# A minibinder against Staphylococcus vraC, one side chain at a time

The surface we are looking at belongs to protein vraC from Staphylococcus. It combines the exposed edge of a β-sheet with a neighboring helical face, where leucines and aromatic rings lie close to a short acidic loop. A 65-residue minibinder covered both parts. Every structure here was computed, and so was every verdict on whether a substitution helped, hurt or made no difference; nothing was measured.

The target sequence: MQRYLNVGRKETRYLNIEQQALMDYQALFDDASTTTIPLLFFARYWSKFELFQPFIGEAITLVETNVNQPQAILYEASIEATMTYMAYKKIKGFERFQFELALPHDNTIQQTFVKRVGH

The starting binder: MKIHVYFDEDDNRKIDRLVGEAVDEFRRTGDAEGAMRKLKKKLLAEGFTENEVEQIVLSKFELFQ

A model of the two together, with the target as the first chain:
């Protein structure tokens, strides 16, 4: 399937937040909060979405992250998230693609990746 | 709160080098936490911000499994 054909598609899933993984993350970055999930922690979950599967195992490079966090997210074992395939562009030798992860309370993470064509 | 992180080509060369060194250390020692803490420290020393370091390490977390 050509990657540009999925632009605009959305996928909603319930993410299982493993408490040990969150604790390891918080310890690494000296997060003092015991009741909230740092928003960037959710960026680990792109691989849980079918929309992201064509990019797994590809030599992709993260080039941009935008976070909008109007409200903290309290820990829950299951968090609803919606991935949107936002944009695709082919630029001389590279593919550039952008996704958004929509989280509770209007929190969003947008990430932009590039892939060298032919690698 | 709003955060914007962008990595240009020079940034990505530094990131790739330092991440590669940390992954090599992890594979030799079996110590994922130690390798990631050392990577964090080296990235901060290169002038990356706390938010940038967090994004770099998080995006590479699976390499330390």
């Amino acid at each position: 399937m050509q990657r540009y054909l999925n632009v605009g598609r959305k996928e909603t899933r319930y993410l299982n937040i493993e408490q040990q993984a969150l604790m390891d993350y918080q310890a690494l970055f000296d997060d003092a909060s015991t009741t909230t999930i740092p928003l960037l922690f959710f960026a680990r979950y792109w691989s849980k979405f079918e929309l992201f599967q064509p990019f797994i195992g590809e030599a992709i490079t993260l080039v941009e992250t935008n976070v909008n966090q109007p409200q903290a997210i309290l820990y829950e074992a299951s968090i609803e998230a919606t991935m949107t395939y936002m944009a695709y562009k082919k630029i001389k030798g590279f593919e550039r693609f952008q996704f958004e992860l929509a989280l509770p309370h209007d929190n969003t993470i947008q990430q932009t990746f590039v892939k060298r064509v032919g690698h | 709160m709003k955060i914007h992180v962008y990595f240009d080509e020079d940034d990505n060369r530094k990131i790739d080098r330092l991440v590669g060194e940390a992954v090599d250390e992890f594979r030799r020692t079996g110590d994922a936490e130690g390798a990631m803490r050392k990577l964090k420290k080296k990235l901060l020393a290169e002038g990356f911000t706390e938010n940038e370091v967090e994004q770099i390490v998080l995006s590479k977390f699976e390499l330390f499994q």

At the start, the binder's first strand lay along the sheet edge, with M1, I3, V5 and F7 forming backbone hydrogen bonds to target Q69, V67, T65 and V63, respectively. Its second helix sat against target L28, and its third crossed target Y25, F29, L40 and R44. Each design was made from the best one so far, which I will call the incumbent, and was compared with it.

## The paired strands and the third helix

When I3L was modeled, the complex was about as stable as before, and the starting binder remained the incumbent. In the binder's strand, leucine kept isoleucine's backbone hydrogen bond to target V67 and rested against the same valine. Apparently either hydrophobic shape could serve.

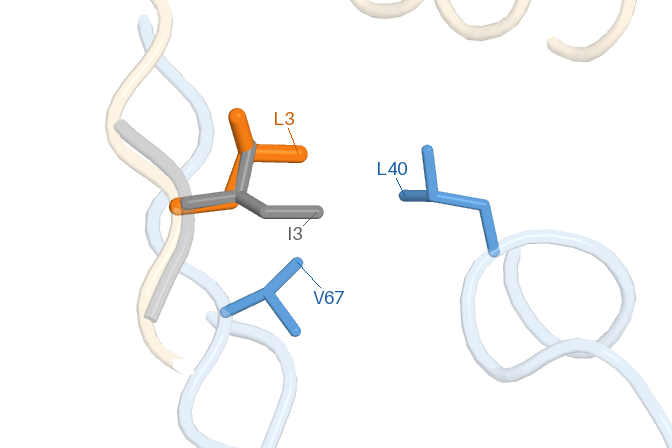
Binder substitution I3L beside target L40 and V67, with the old side chain in gray, the new one in orange and target residues in blue. In every panel, a dashed line is a polar contact in that particular model; the text counts only contacts that most of the models share.

Consider L58Y, in the third helix. Predicted affinity was essentially unchanged, so the leucine stayed. It had nestled among target Y25, L40, F41 and A43, whereas tyrosine leaned only on Y25. Contact between aromatic rings may have made up for the rest.

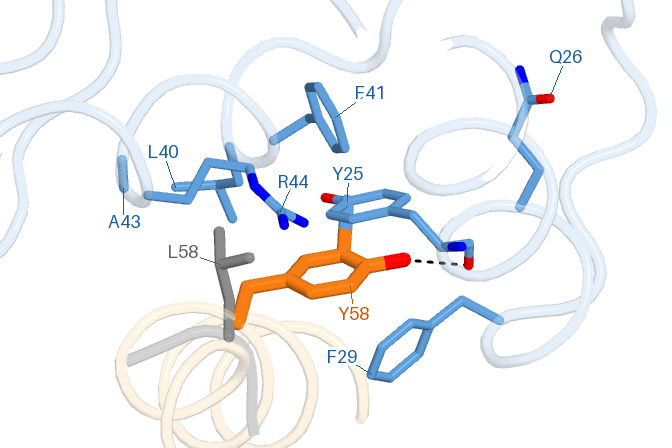
L58Y among target Y25, F29, L40, F41, A43 and R44.

Per the model, binding after Q55K moved sharply downward. Glutamine, also in the third helix, had lain against target L62 and T65 and hydrogen-bonded to Q111. With lysine, the binder could not be placed reliably. A plausible reading is that this sheltered site made it costly to strip water from a charge.

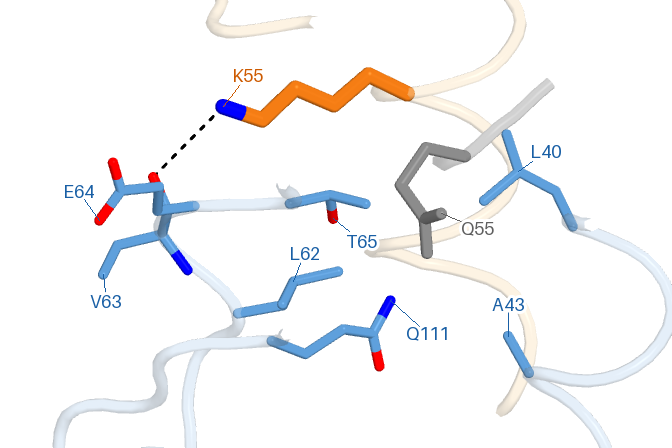
Q55K with target L40, L62, T65 and Q111 nearby.

Once F7Y was introduced, the predicted interaction weakened. This strand residue had bonded to target V63 through its backbone, which tyrosine could also do in principle, yet the variant's position on the target was uncertain. The contacts did not reveal why an extra hydroxyl mattered.

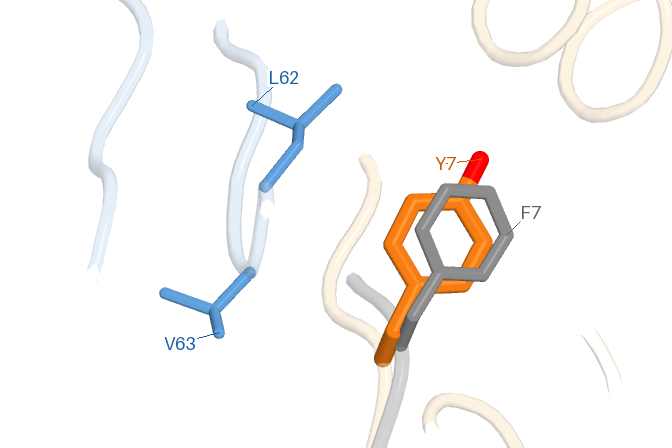
F7Y next to target L62 and V63.

## The sheet edge and the patch around target F29

When M1Q was modeled, stability was largely unaffected, and the incumbent stood. At the tip of the binder's strand, glutamine preserved the backbone bond to target Q69 but lost methionine's side-chain contact with it. Elsewhere, binder E62 gained a hydrogen bond to target S47, with no net benefit.

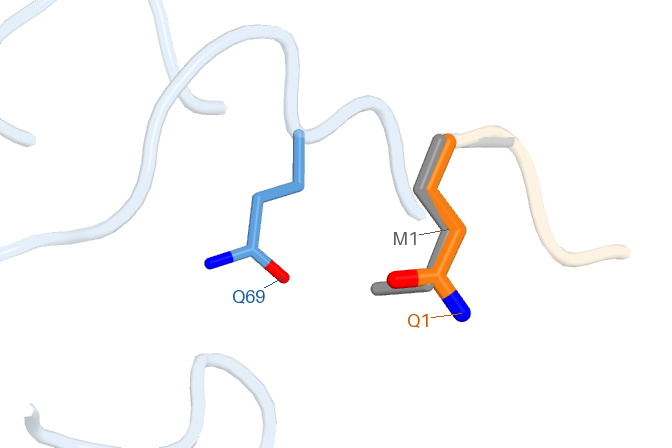
M1Q beside target Q69.

Now take H4R, further along the strand. Relative to the incumbent, computed affinity was lowered. Histidine had hydrogen-bonded to target E64 while lying against E64 and N66. Arginine might seem a natural partner for a glutamate, but it yielded no dependable binding geometry, suggesting that the compact ring's fit counted for more than a positive charge.

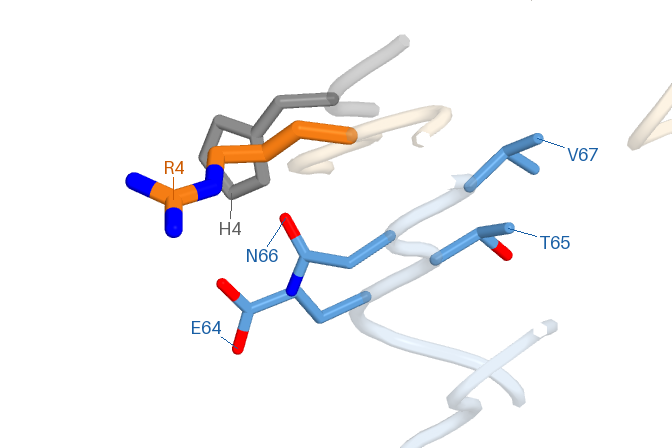
H4R, laid onto the earlier design's pose, with target E64, T65, N66 and V67.

In the model, K40H sent binding downward. From the second helix, lysine had reached the backbone of target L28 with a hydrogen bond and D30 with a salt bridge. The histidine design could not be positioned with confidence. Being shorter and mostly uncharged, histidine was probably ill suited to either job.

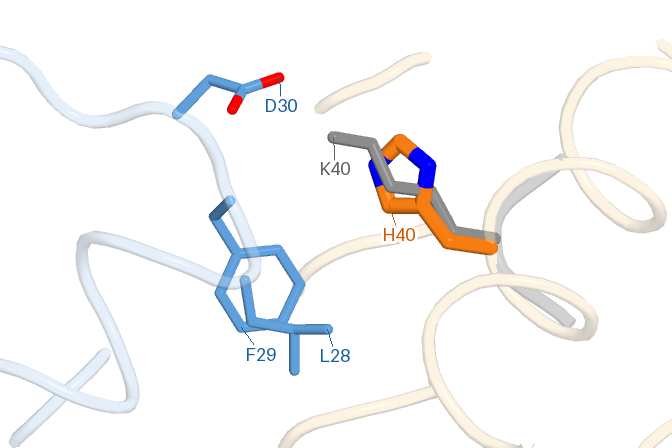
K40H near target L28, F29 and D30.

With E54A in the third helix, the predicted interaction persisted much as it was, and the substitution was not kept. Glutamate had hydrogen-bonded to target Y25 and touched Y25, F29 and L40, while alanine reached only F29. Despite its contacts, the glutamate seemed to contribute little overall.

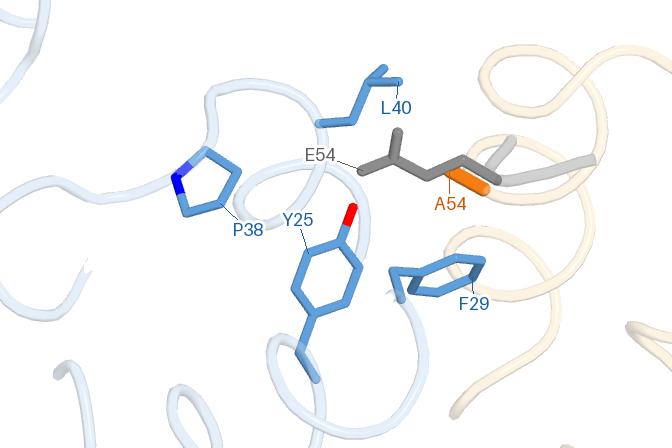
E54A with target Y25, F29, P38 and L40.

When V5Y was modeled, the complex was destabilized. Valine had sat in the middle of the strand pairing, its backbone bonded to target T65. Tyrosine left no trustworthy arrangement to inspect, though its large ring may have crowded the junction between the proteins.

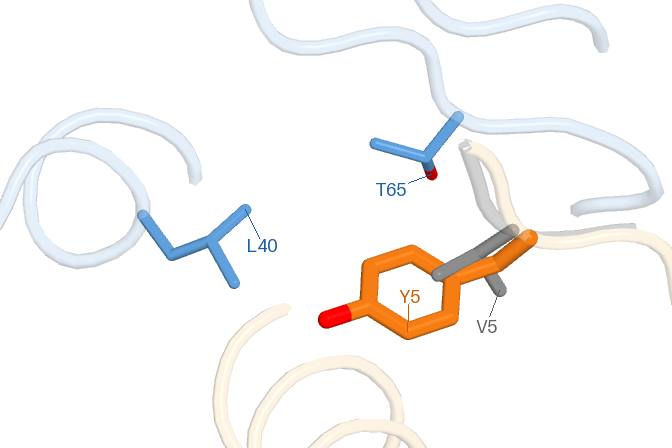
V5Y beside target L40 and T65.

Consider V5K at the same position. Predicted affinity fell far below the incumbent's, and the pairing with target T65 could no longer be established with any certainty. Together, the two replacements suggested a need for a small, nonpolar side chain that favors a strand, as valine does.

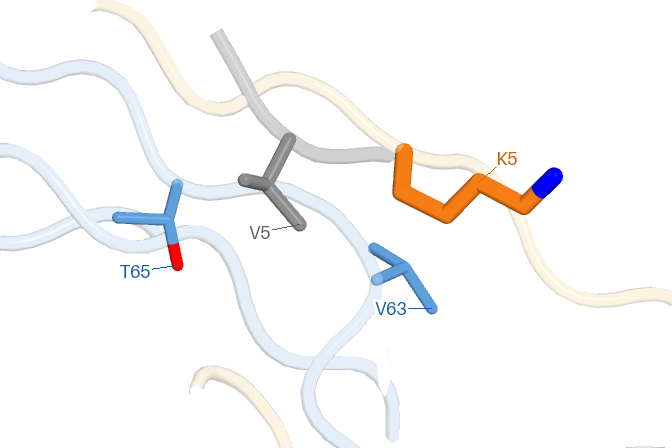
V5K beside target V63 and T65.

## The helical face and the strand beside it

Per the model, binding after F61H moved upward, and this design became the incumbent. Near the end of the third helix, phenylalanine had rested on target R44, and histidine did likewise. A smaller, polar ring may have suited that charged neighbor better, but the contacts alone did not explain the gain.

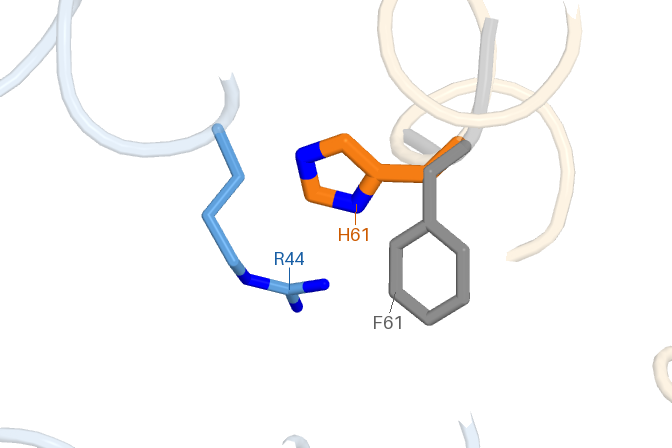
F61H against target R44.

Once H4R was introduced into this new incumbent, the predicted interaction weakened greatly. Binder H4 had again supplied a hydrogen bond to target E64 and contact with N66, and arginine again left the binder's placement unresolved. The preference for histidine thus held in both backgrounds.

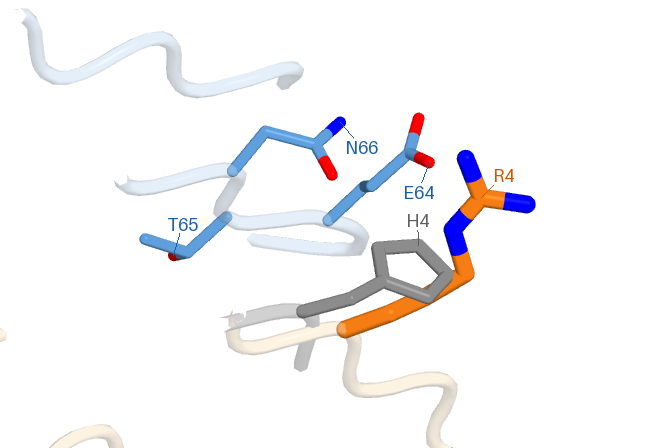
H4R with target E64, T65 and N66.

Modeling M1T left the complex about as stable as the incumbent's, so methionine stayed. Threonine gave up the side-chain contact with target Q69 and retained the backbone bond, just as glutamine had.

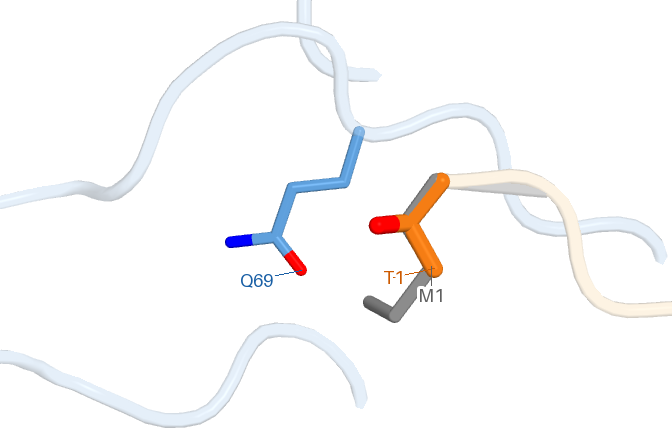
M1T beside target Q69.

Now consider Q55V. Relative to the incumbent, predicted affinity was raised by a wide margin, and valine was carried forward alongside H61. In the incumbent, glutamine had touched target L62 and T65 and hydrogen-bonded to T65 and Q111. Valine surrendered those bonds and settled against target L40 and T65.

Recall that lysine had fared very badly here. The order of valine, then glutamine, then lysine suggested a site that preferred a compact hydrophobic group. A buried hydrogen bond often does little more than repay the bonds lost with water.

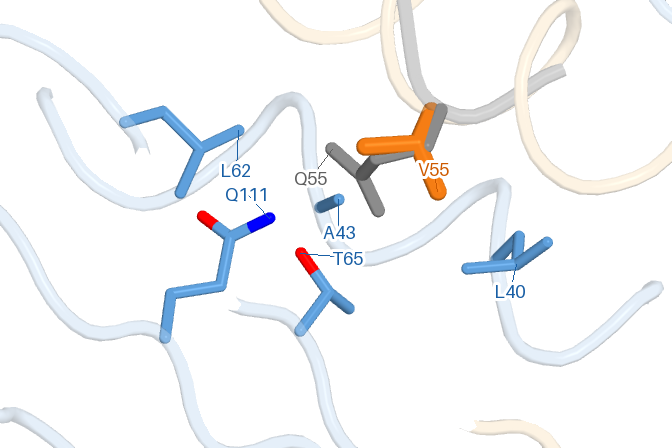
Q55V among target L40, A43, L62, T65 and Q111.

After Y6I, modeled binding moved neither clearly up nor down, and tyrosine was retained. Both side chains lay against target E64 from the binder's strand, so that contact did not appear to require an aromatic ring.

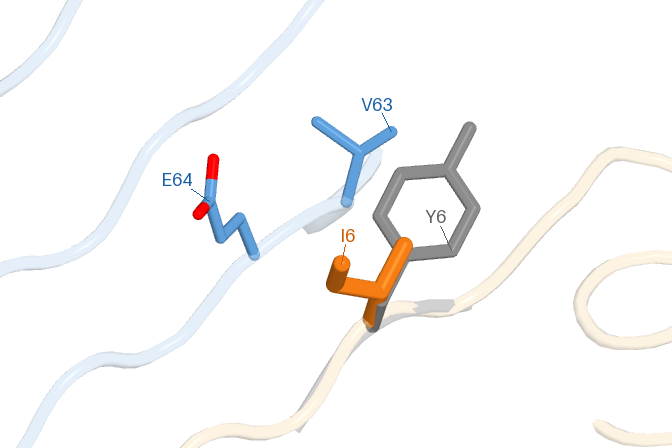
Y6I next to target V63 and E64.

Once M1L was in place, the predicted interaction remained about the same, as did the choice of incumbent. Leucine reproduced both the backbone bond and the side-chain contact with target Q69. Since keeping that contact and losing it gave similar results, it probably mattered little.

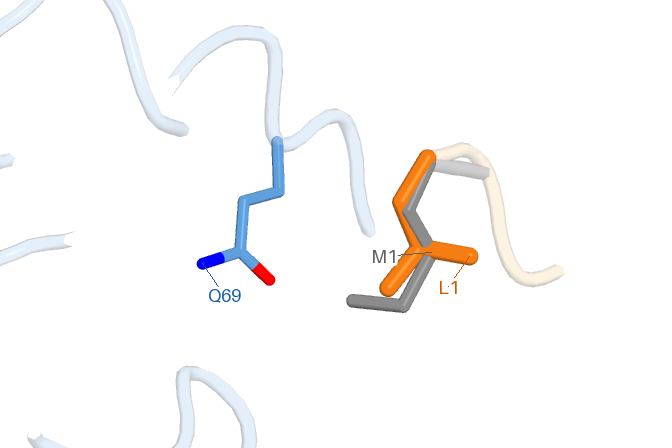
M1L beside target Q69.

## The charged rim of the binder's helices

When E54R was modeled, the complex was stabilized, and this design took over as incumbent. By this stage, glutamate had been touching only target F29 and L40. Arginine kept those contacts, lay against and hydrogen-bonded to target Y25, and formed a salt bridge with D31. Elsewhere, binder I3 met target L40 and binder K40 settled against target L28, although binder E50 came close to the like charge of target D31.

Removing the acid with alanine had made little difference in the starting binder. The gain therefore probably came from what arginine added: a long stem across the hydrophobic patch and a positive tip at the acidic loop.

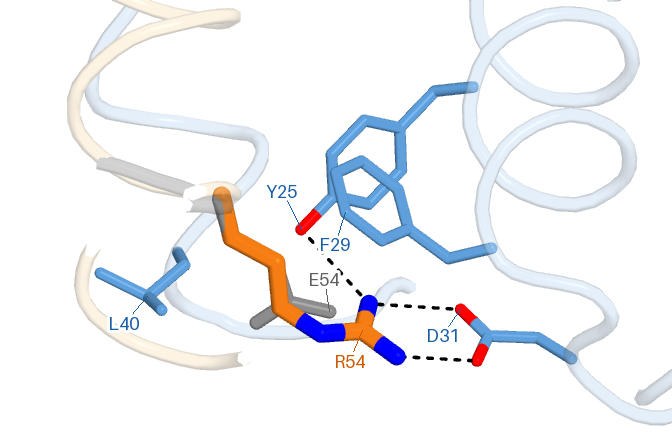
E54R with target Y25, F29, D31 and L40.

Take S59D, also in the third helix. Computed affinity rose above the incumbent's, and the aspartate was kept. Serine had only grazed target L62, whereas aspartate made fuller contact. That may have helped, but an acid is no obvious partner for leucine, and the cause remained uncertain.

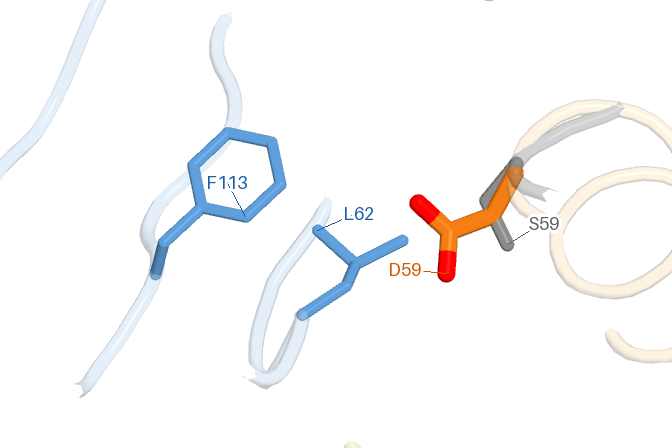
S59D near target L62 and F113.

Per the model, binding after R37K held roughly level, so arginine stayed. From the second helix, it had hydrogen-bonded to the backbone of target A27 and pressed against L28. Lysine lost the bond and merely brushed L28, which implied that these contacts carried little weight.

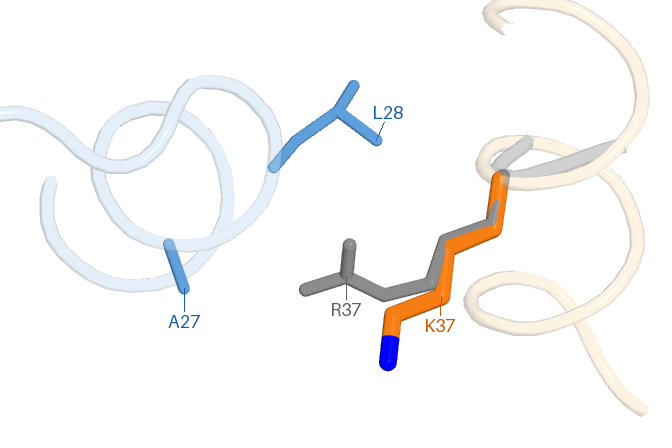
R37K beside target A27 and L28.

## The whole interface

The best design overall carried E54R+Q55V+S59D+F61H, all in the third helix. It was predicted to bind far better than the start, and its interface was modeled with confidence. In that complex, binder H61 also hydrogen-bonded to target R44, and binder E62 to target S47.

Its sequence: MKIHVYFDEDDNRKIDRLVGEAVDEFRRTGDAEGAMRKLKKKLLAEGFTENEVRVIVLDKHELFQ

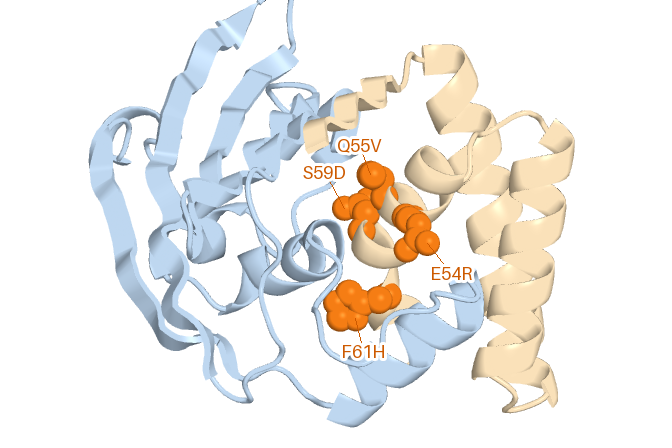
The whole final complex, with the target in pale blue, the binder in pale orange and the side chains that differ from the start as orange spheres.

So what did this target want from a binder? Along the sheet edge, the predictions favored a strand paired with target V63 through Q69, carrying histidine at binder position 4, valine at 5 and phenylalanine at 7. Binder positions 1, 3 and 6 tolerated the alternatives tried.

From the helices, they favored a compact hydrophobic residue at binder position 55, against target L40 and T65, and long, positive side chains at 40 and 54, reaching target D30 and D31. They also favored histidine at binder position 61 and, for less clear reasons, aspartate at 59. Leucine or tyrosine served at 58, and arginine or lysine at 37.

The binder residues to avoid, by these predictions, were above all lysine at 5 or 55 and arginine at 4, followed by tyrosine at 5 or 7 and histidine at 40.